Interviewer: The target is a ribosomal L7Ae/L30e/S12e/Gadd45 family protein from Eubacteriales, possibly one domain of it: MLSICQKAGKIVSGEFAVEKALQDGSALYVIIANNASENTKKKFENKSFYYKIEYIIYGEKEVLSNSIGKYNRTVFAILDEGFYKKIREYIENDIKQG

The starting binder is a nanobody: QVKLEESGGGSVQTGGSLRLTCAASGRTSSIGAHGWFRQAPGKEREFVSGIMRFGGTTGYADSVKGRFTISRDNAKNTVDLQMNSLKPEDTAIYYCAATLSGRDFSLESNYDYWGQGTQVTVSS

The predicted pose of the binder on its target:
Amino acid sequence: MLSICQKAGKIVSGEFAVEKALQDGSALYVIIANNASENTKKKFENKSFYYKIEYIIYGEKEVLSNSIGKYNRTVFAILDEGFYKKIREYIENDIKQG
Amino acid sequence: QVKLEESGGGSVQTGGSLRLTCAASGRTSSIGAHGWFRQAPGKEREFVSGIMRFGGTTGYADSVKGRFTISRDNAKNTVDLQMNSLKPEDTAIYYCAATLSGRDFSLESNYDYWGQGTQVTVSS
């Protein structure tokens, strides 16, 4: 799912790009890796709350980064409503099942 | 699956204090915020207080501001509600709640997980 989102140009990653997407209103969903630093989790939780954007603490940075062909990315923003809904549903189902 | 268990409820006289604790267990790594809600007999459940997991932002209903304090212990995975200067109007079942996304912790509909509730009774 994320690799298709990347090919469509509908995901950004990294702290600067995600912060910019929150500020300019293009971010619809923020994913913060479980193994992001405490400071990163604090920062992006606060920013997502401020801009009223749904977010989730989910996944490992290595797996998430690799799925979009990047390295060492800890935060991601989904920019498309269709991808947001499908990704959110997948993540919530995974968390609830296990 | 996330499980929440409230403790600390009971009966006190007007002006008294109680401390409620919510213990979270299970798959808690994705919790973004906690909230406390309460429901008095014959009334709708209402927001009392909320706290963001990492950023520490808190919020309170107007009716409890200055009397109640919410806090989080990340090491114990618990959230406390210190209730001071209690009034008969605070009598209710108090529910702990958790949401995966904390974008608006005052909205009941944003909460995915709920405790069973603990009774707080404040007598005159």

Where does it sit?

Designer: Against the target's strand from Tyr55 to Tyr58, the helix carrying Glu45 and Phe49, and the helix carrying Ile95. Numbering is sequential along each chain, not an antibody scheme. All structures and binding effects here are computed, and only experiments could confirm them.

Interviewer: Taking the starting nanobody as the baseline, what does p.Ser30Asn do in CDR1?

Designer: Predicted affinity is about the same. Asn keeps Ser's hydrogen bond to the backbone of target Ile57 and adds packing on target Ile95. Binder Arg27, however, loses its salt bridge to target Asp94, which may offset the gain. The baseline stays.

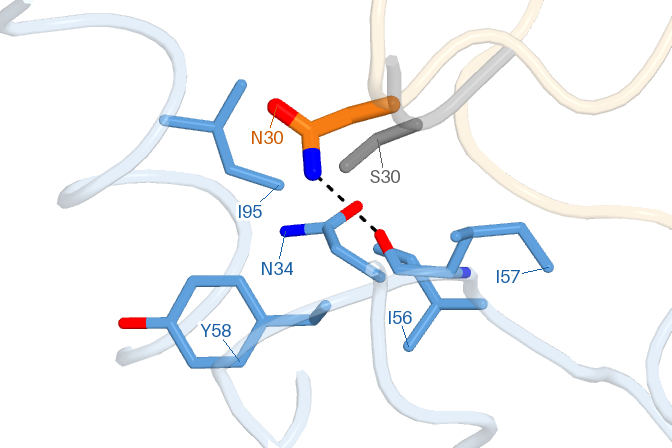
Position 30 in p.Ser30Asn, with the old side chain gray, the new one orange, and target residues including Ile57 and Ile95 blue. Throughout, dashed lines are the polar contacts of just the one model drawn; some don't hold up in repeat predictions, and the text doesn't count them.

Interviewer: And p.Tyr113Asp in CDR3?

Designer: It is predicted to destabilize the complex. Tyr only grazes target Ile95 and Lys96, and the Asp design has no reliable placement, so the contacts leave the loss unexplained.

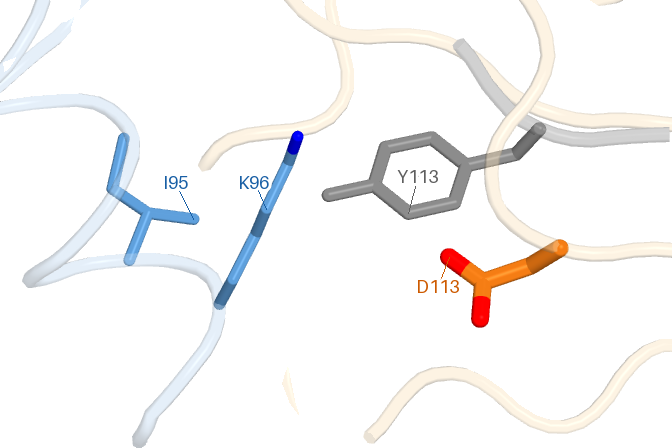
The p.Tyr113Asp substitution beside target Ile95 and Lys96.

Interviewer: What about p.Met52Tyr with p.Arg53Ser in CDR2?

Designer: Predicted affinity is lower. Met52 rests against target Glu45, Phe49 and Tyr55, while Arg53 hydrogen-bonds to Glu45 through its backbone. The new pose is uncertain. A rigid ring may fit less well than flexible Met, but the two effects cannot be separated.

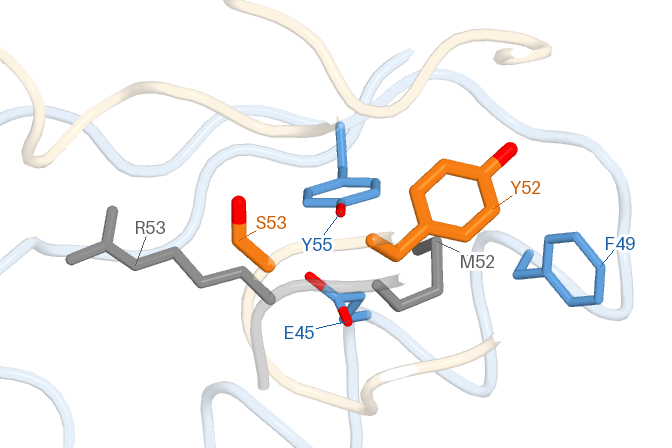
The p.Met52Tyr and p.Arg53Ser substitutions with target Glu45, Phe49 and Tyr55.

Interviewer: How does p.Leu100Glu fare in CDR3?

Designer: It is predicted to destabilize the complex severely. Leu lies on target Ile56 and Ile95, and Glu yields no dependable pose. Burying a charge against that hydrophobic patch is probably costly.

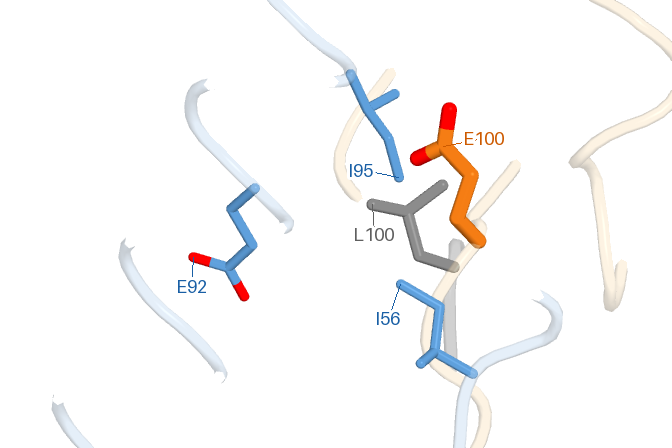
The p.Leu100Glu substitution near target Ile56, Glu92 and Ile95.

Interviewer: And p.Ser29Ala in CDR1?

Designer: Predicted affinity is essentially unchanged. Both residues merely brush target Asn34 and Ile57, so the hydroxyl seems dispensable. The baseline keeps Ser.

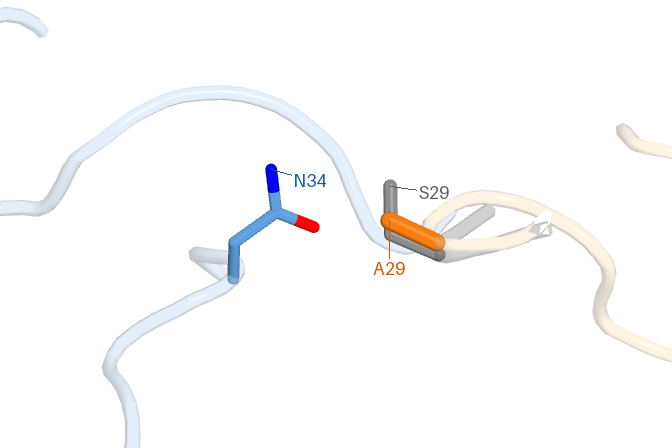
The p.Ser29Ala substitution beside target Asn34.

Interviewer: What happens with p.Phe54Asn in CDR2?

Designer: The complex is predicted to be about as stable. Phe spreads across target Glu38, Lys41, Lys42, Glu45 and Ile57. Asn covers less but hydrogen-bonds to Glu45 and Asn46, while binder Arg53 gains salt bridges to Glu38 and Glu45. Polar contacts apparently compensate for lost packing. Phe stays.

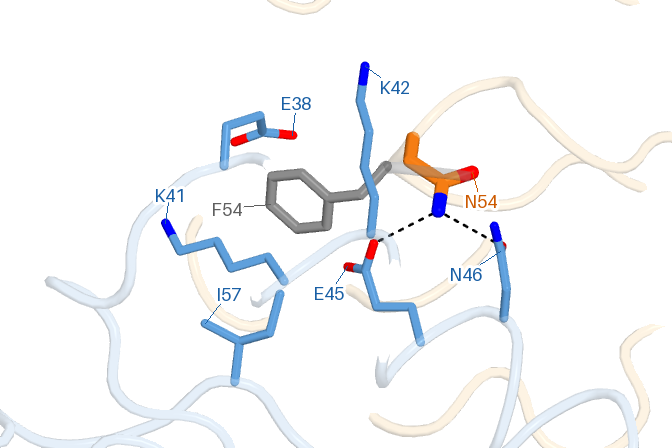
The p.Phe54Asn substitution with target Lys42, Glu45 and Asn46.

Interviewer: What does p.Ser30Met do?

Designer: Predicted affinity is lower. Met cannot supply Ser's side-chain hydrogen bond to the target Ile57 backbone. That is a plausible cause, though the resulting pose is unresolved.

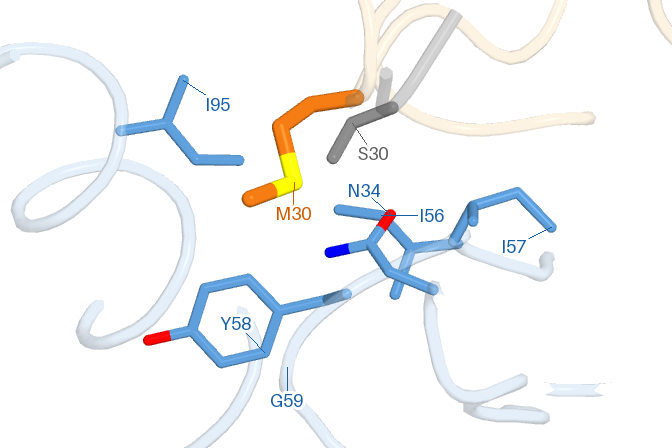
The p.Ser30Met substitution near target Ile56, Ile57 and Ile95.

Interviewer: And p.Leu100Arg?

Designer: Predicted affinity is much lower. Leu's packing on target Ile56 and Ile95 gives way to an unreliable model. Together with the Glu design, this suggests the patch disfavors either charge.

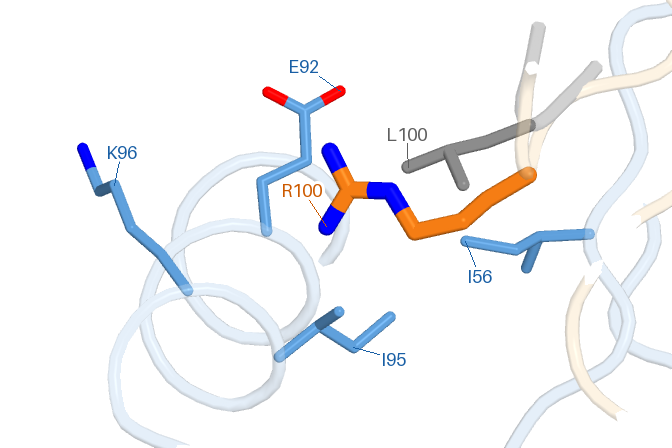
The p.Leu100Arg substitution near target Ile56, Glu92 and Ile95.

Interviewer: How about p.Ser30Thr with p.Phe54Leu?

Designer: The pair is predicted to destabilize the complex, and its placement is unclear. Branched Thr might disturb the hydrogen bond to target Ile57. Leu might give up Phe's broad packing on the helix without Asn's polar compensation. Either could be responsible.

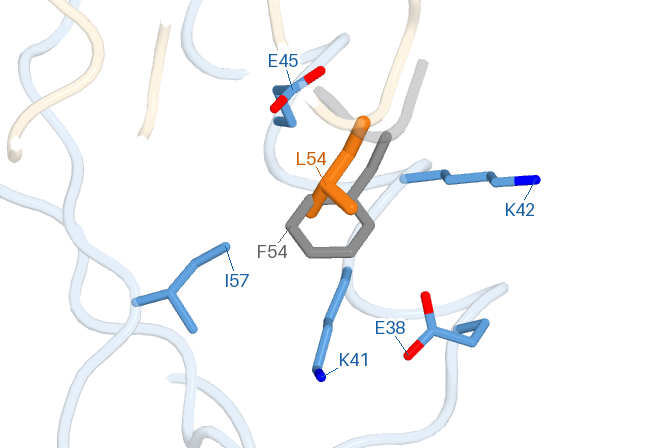
The p.Phe54Leu substitution with target Lys41, Glu45 and Ile57.

Interviewer: What does p.Arg103Gln do in CDR3?

Designer: It is predicted to stabilize the complex and becomes the baseline. Arg forms a salt bridge with target Glu54 but sits near positively charged target Arg88. Neutral Gln packs along target Lys52, Ile53 and Glu54, and binder Ser101 gains packing on target Tyr55. Less repulsion and a closer fit probably outweigh the lost bridge.

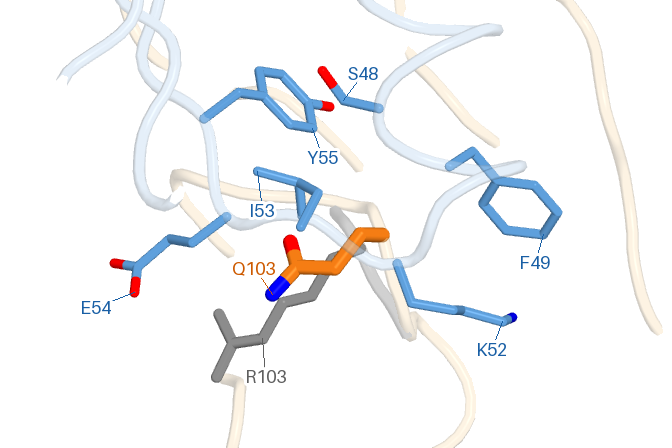
The p.Arg103Gln substitution with target Lys52, Ile53 and Glu54.

Interviewer: On that baseline, what about p.Ser30Asn with p.Ile31Ser?

Designer: Predicted affinity is lower. Asn30 reaches target Ile95 but misses the hydrogen bond to target Ile57, and Ser31 loses Ile's light touch on that same residue. Binder Arg27 also lets go of target Asp94. Ile31 may help position CDR1, though this design does not isolate it.

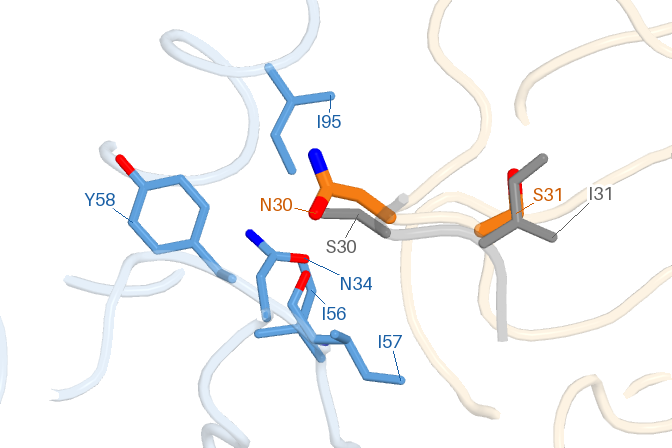
The p.Ser30Asn and p.Ile31Ser substitutions near target Ile57 and Ile95.

Interviewer: And p.Thr57Ile in CDR2 with p.Leu100Tyr?

Designer: Predicted affinity is higher, and both enter the baseline. Binder Ile57 keeps Thr's contact with target Phe49 and adds Asn46. Leu100 touches only target Ile56 in the preceding baseline, whereas Tyr spans Ile56 and Ile95. Broader nonpolar packing is the likely benefit, but neither substitution earns the credit alone.

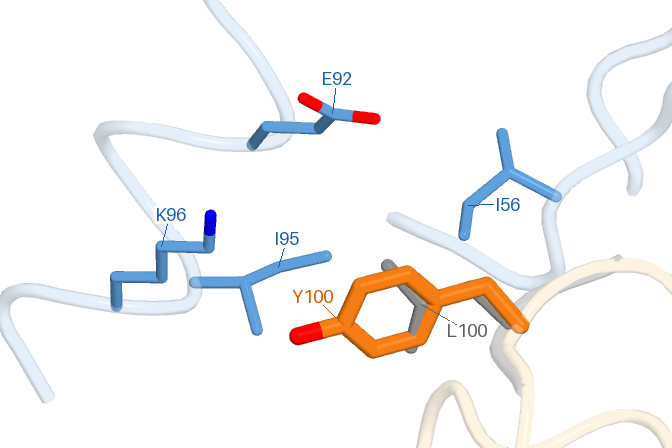
The p.Leu100Tyr substitution with target Ile56 and Ile95.

Interviewer: What follows from p.Gly32Leu in CDR1 with p.Tyr100Gln?

Designer: They are predicted to destabilize the complex greatly, leaving no trustworthy pose. Gly32 hydrogen-bonds through its backbone to target Tyr55, a close approach that Leu could obstruct. Gln also removes the ring covering target Ile56 and Ile95. Both may contribute.

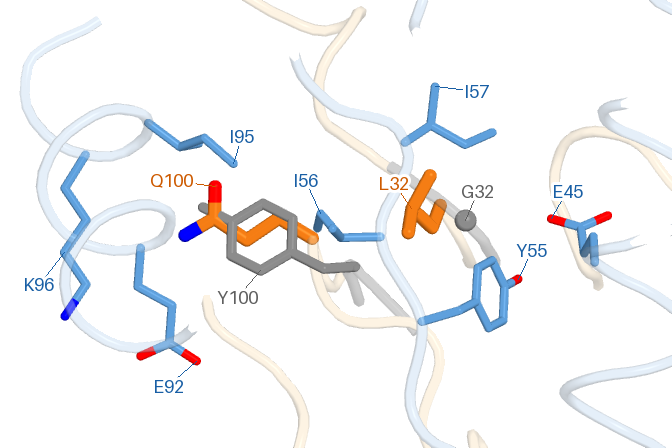
The p.Gly32Leu and p.Tyr100Gln substitutions near target Tyr55, Ile56 and Ile95.

Interviewer: What about the reversion p.Gln103Arg?

Designer: Predicted affinity is far lower. The salt bridge to target Glu54 returns, but so does the proximity to Arg88. Packing on target Lys52 and Ile53 disappears, and binder Ser101 loses its hold on target Tyr55. A salt bridge evidently has to be judged with its surroundings.

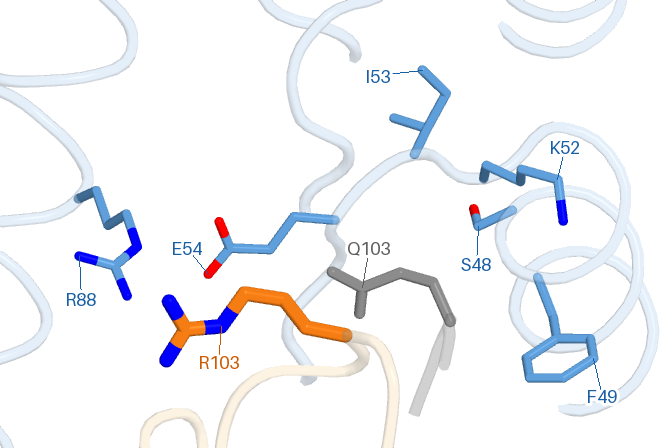
The p.Gln103Arg substitution with target Lys52, Glu54 and Arg88.

Interviewer: How does p.Ser30Asn alone fare on the present baseline?

Designer: Here it is predicted to stabilize the complex, so it is carried forward. Asn preserves the hydrogen bond to target Ile57 and trades Ser's packing on Ile56 for Ile95. No contacts are lost elsewhere, which may explain why a substitution that is neutral in the starting design helps here.

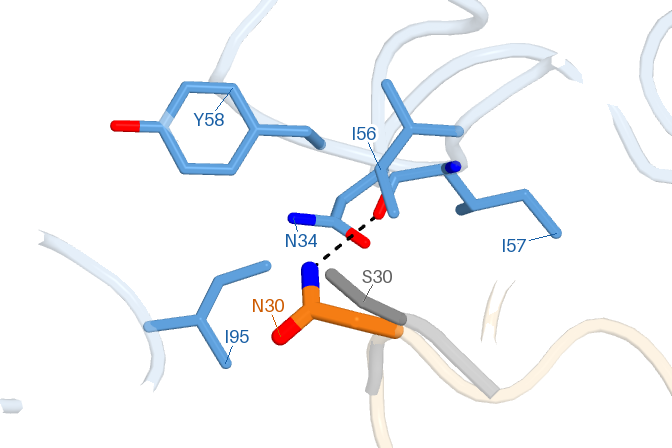
The p.Ser30Asn substitution with target Ile56, Ile57 and Ile95.

Interviewer: And p.Ser101Thr with p.Phe105Val in CDR3?

Designer: Predicted affinity is sharply lower. Thr keeps the hydrogen bond to the target Tyr55 backbone and adds one to Glu54, but stops packing on Tyr55. Val loses Phe's contact with target Phe49, and binder Gly55 and Gly102 lose backbone hydrogen bonds. The lost aromatic packing may matter, though the substitutions share the blame.

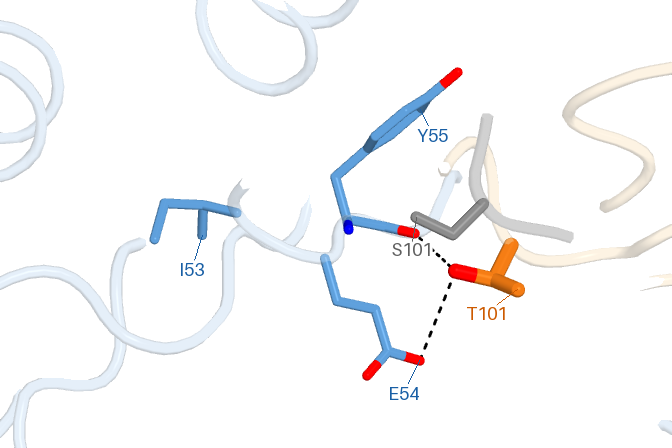
The p.Ser101Thr substitution with target Ile53, Glu54 and Tyr55.

Interviewer: Which design is best overall?

Designer: The one combining p.Ser30Asn, p.Thr57Ile, p.Leu100Tyr and p.Arg103Gln. Its predicted affinity is far higher than the start's, with moderate confidence in the modelled interface.

Its sequence is: QVKLEESGGGSVQTGGSLRLTCAASGRTSNIGAHGWFRQAPGKEREFVSGIMRFGGITGYADSVKGRFTISRDNAKNTVDLQMNSLKPEDTAIYYCAATYSGQDFSLESNYDYWGQGTQVTVSS

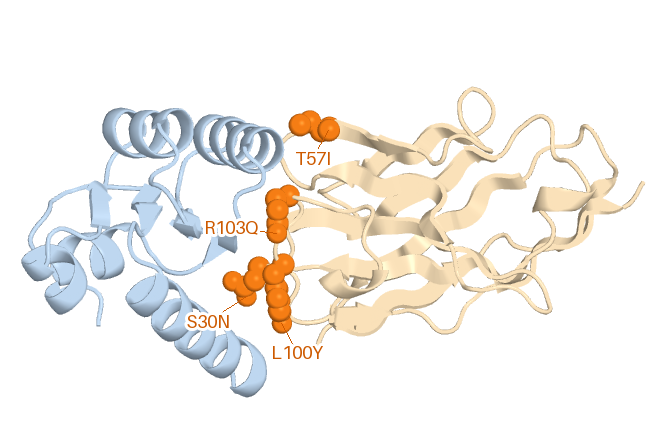
The whole final complex, with the target pale blue, the binder pale orange and side chains that differ from the start as orange spheres.

Interviewer: What does this target want from a binder?

Designer: The predictions favor nonpolar cover for two patches: Tyr or Leu at binder position 100 over target Ile56 and Ile95, and binder Met52, Ile57 and Phe105 around target Phe49. Between them, binder Gly32, Ser101 and Gly102 hydrogen-bond to target Tyr55, while a small polar residue at binder position 30, preferably Asn in this background, reaches the target Ile57 backbone. Neutral Gln suits binder position 103, and position 54 accepts Phe or Asn.

They disfavor charge at binder position 100, Arg at 103, Met at 30 and Asp at 113. Bulk at 32 and a smaller residue at 105 also look risky, though that evidence comes only from paired substitutions.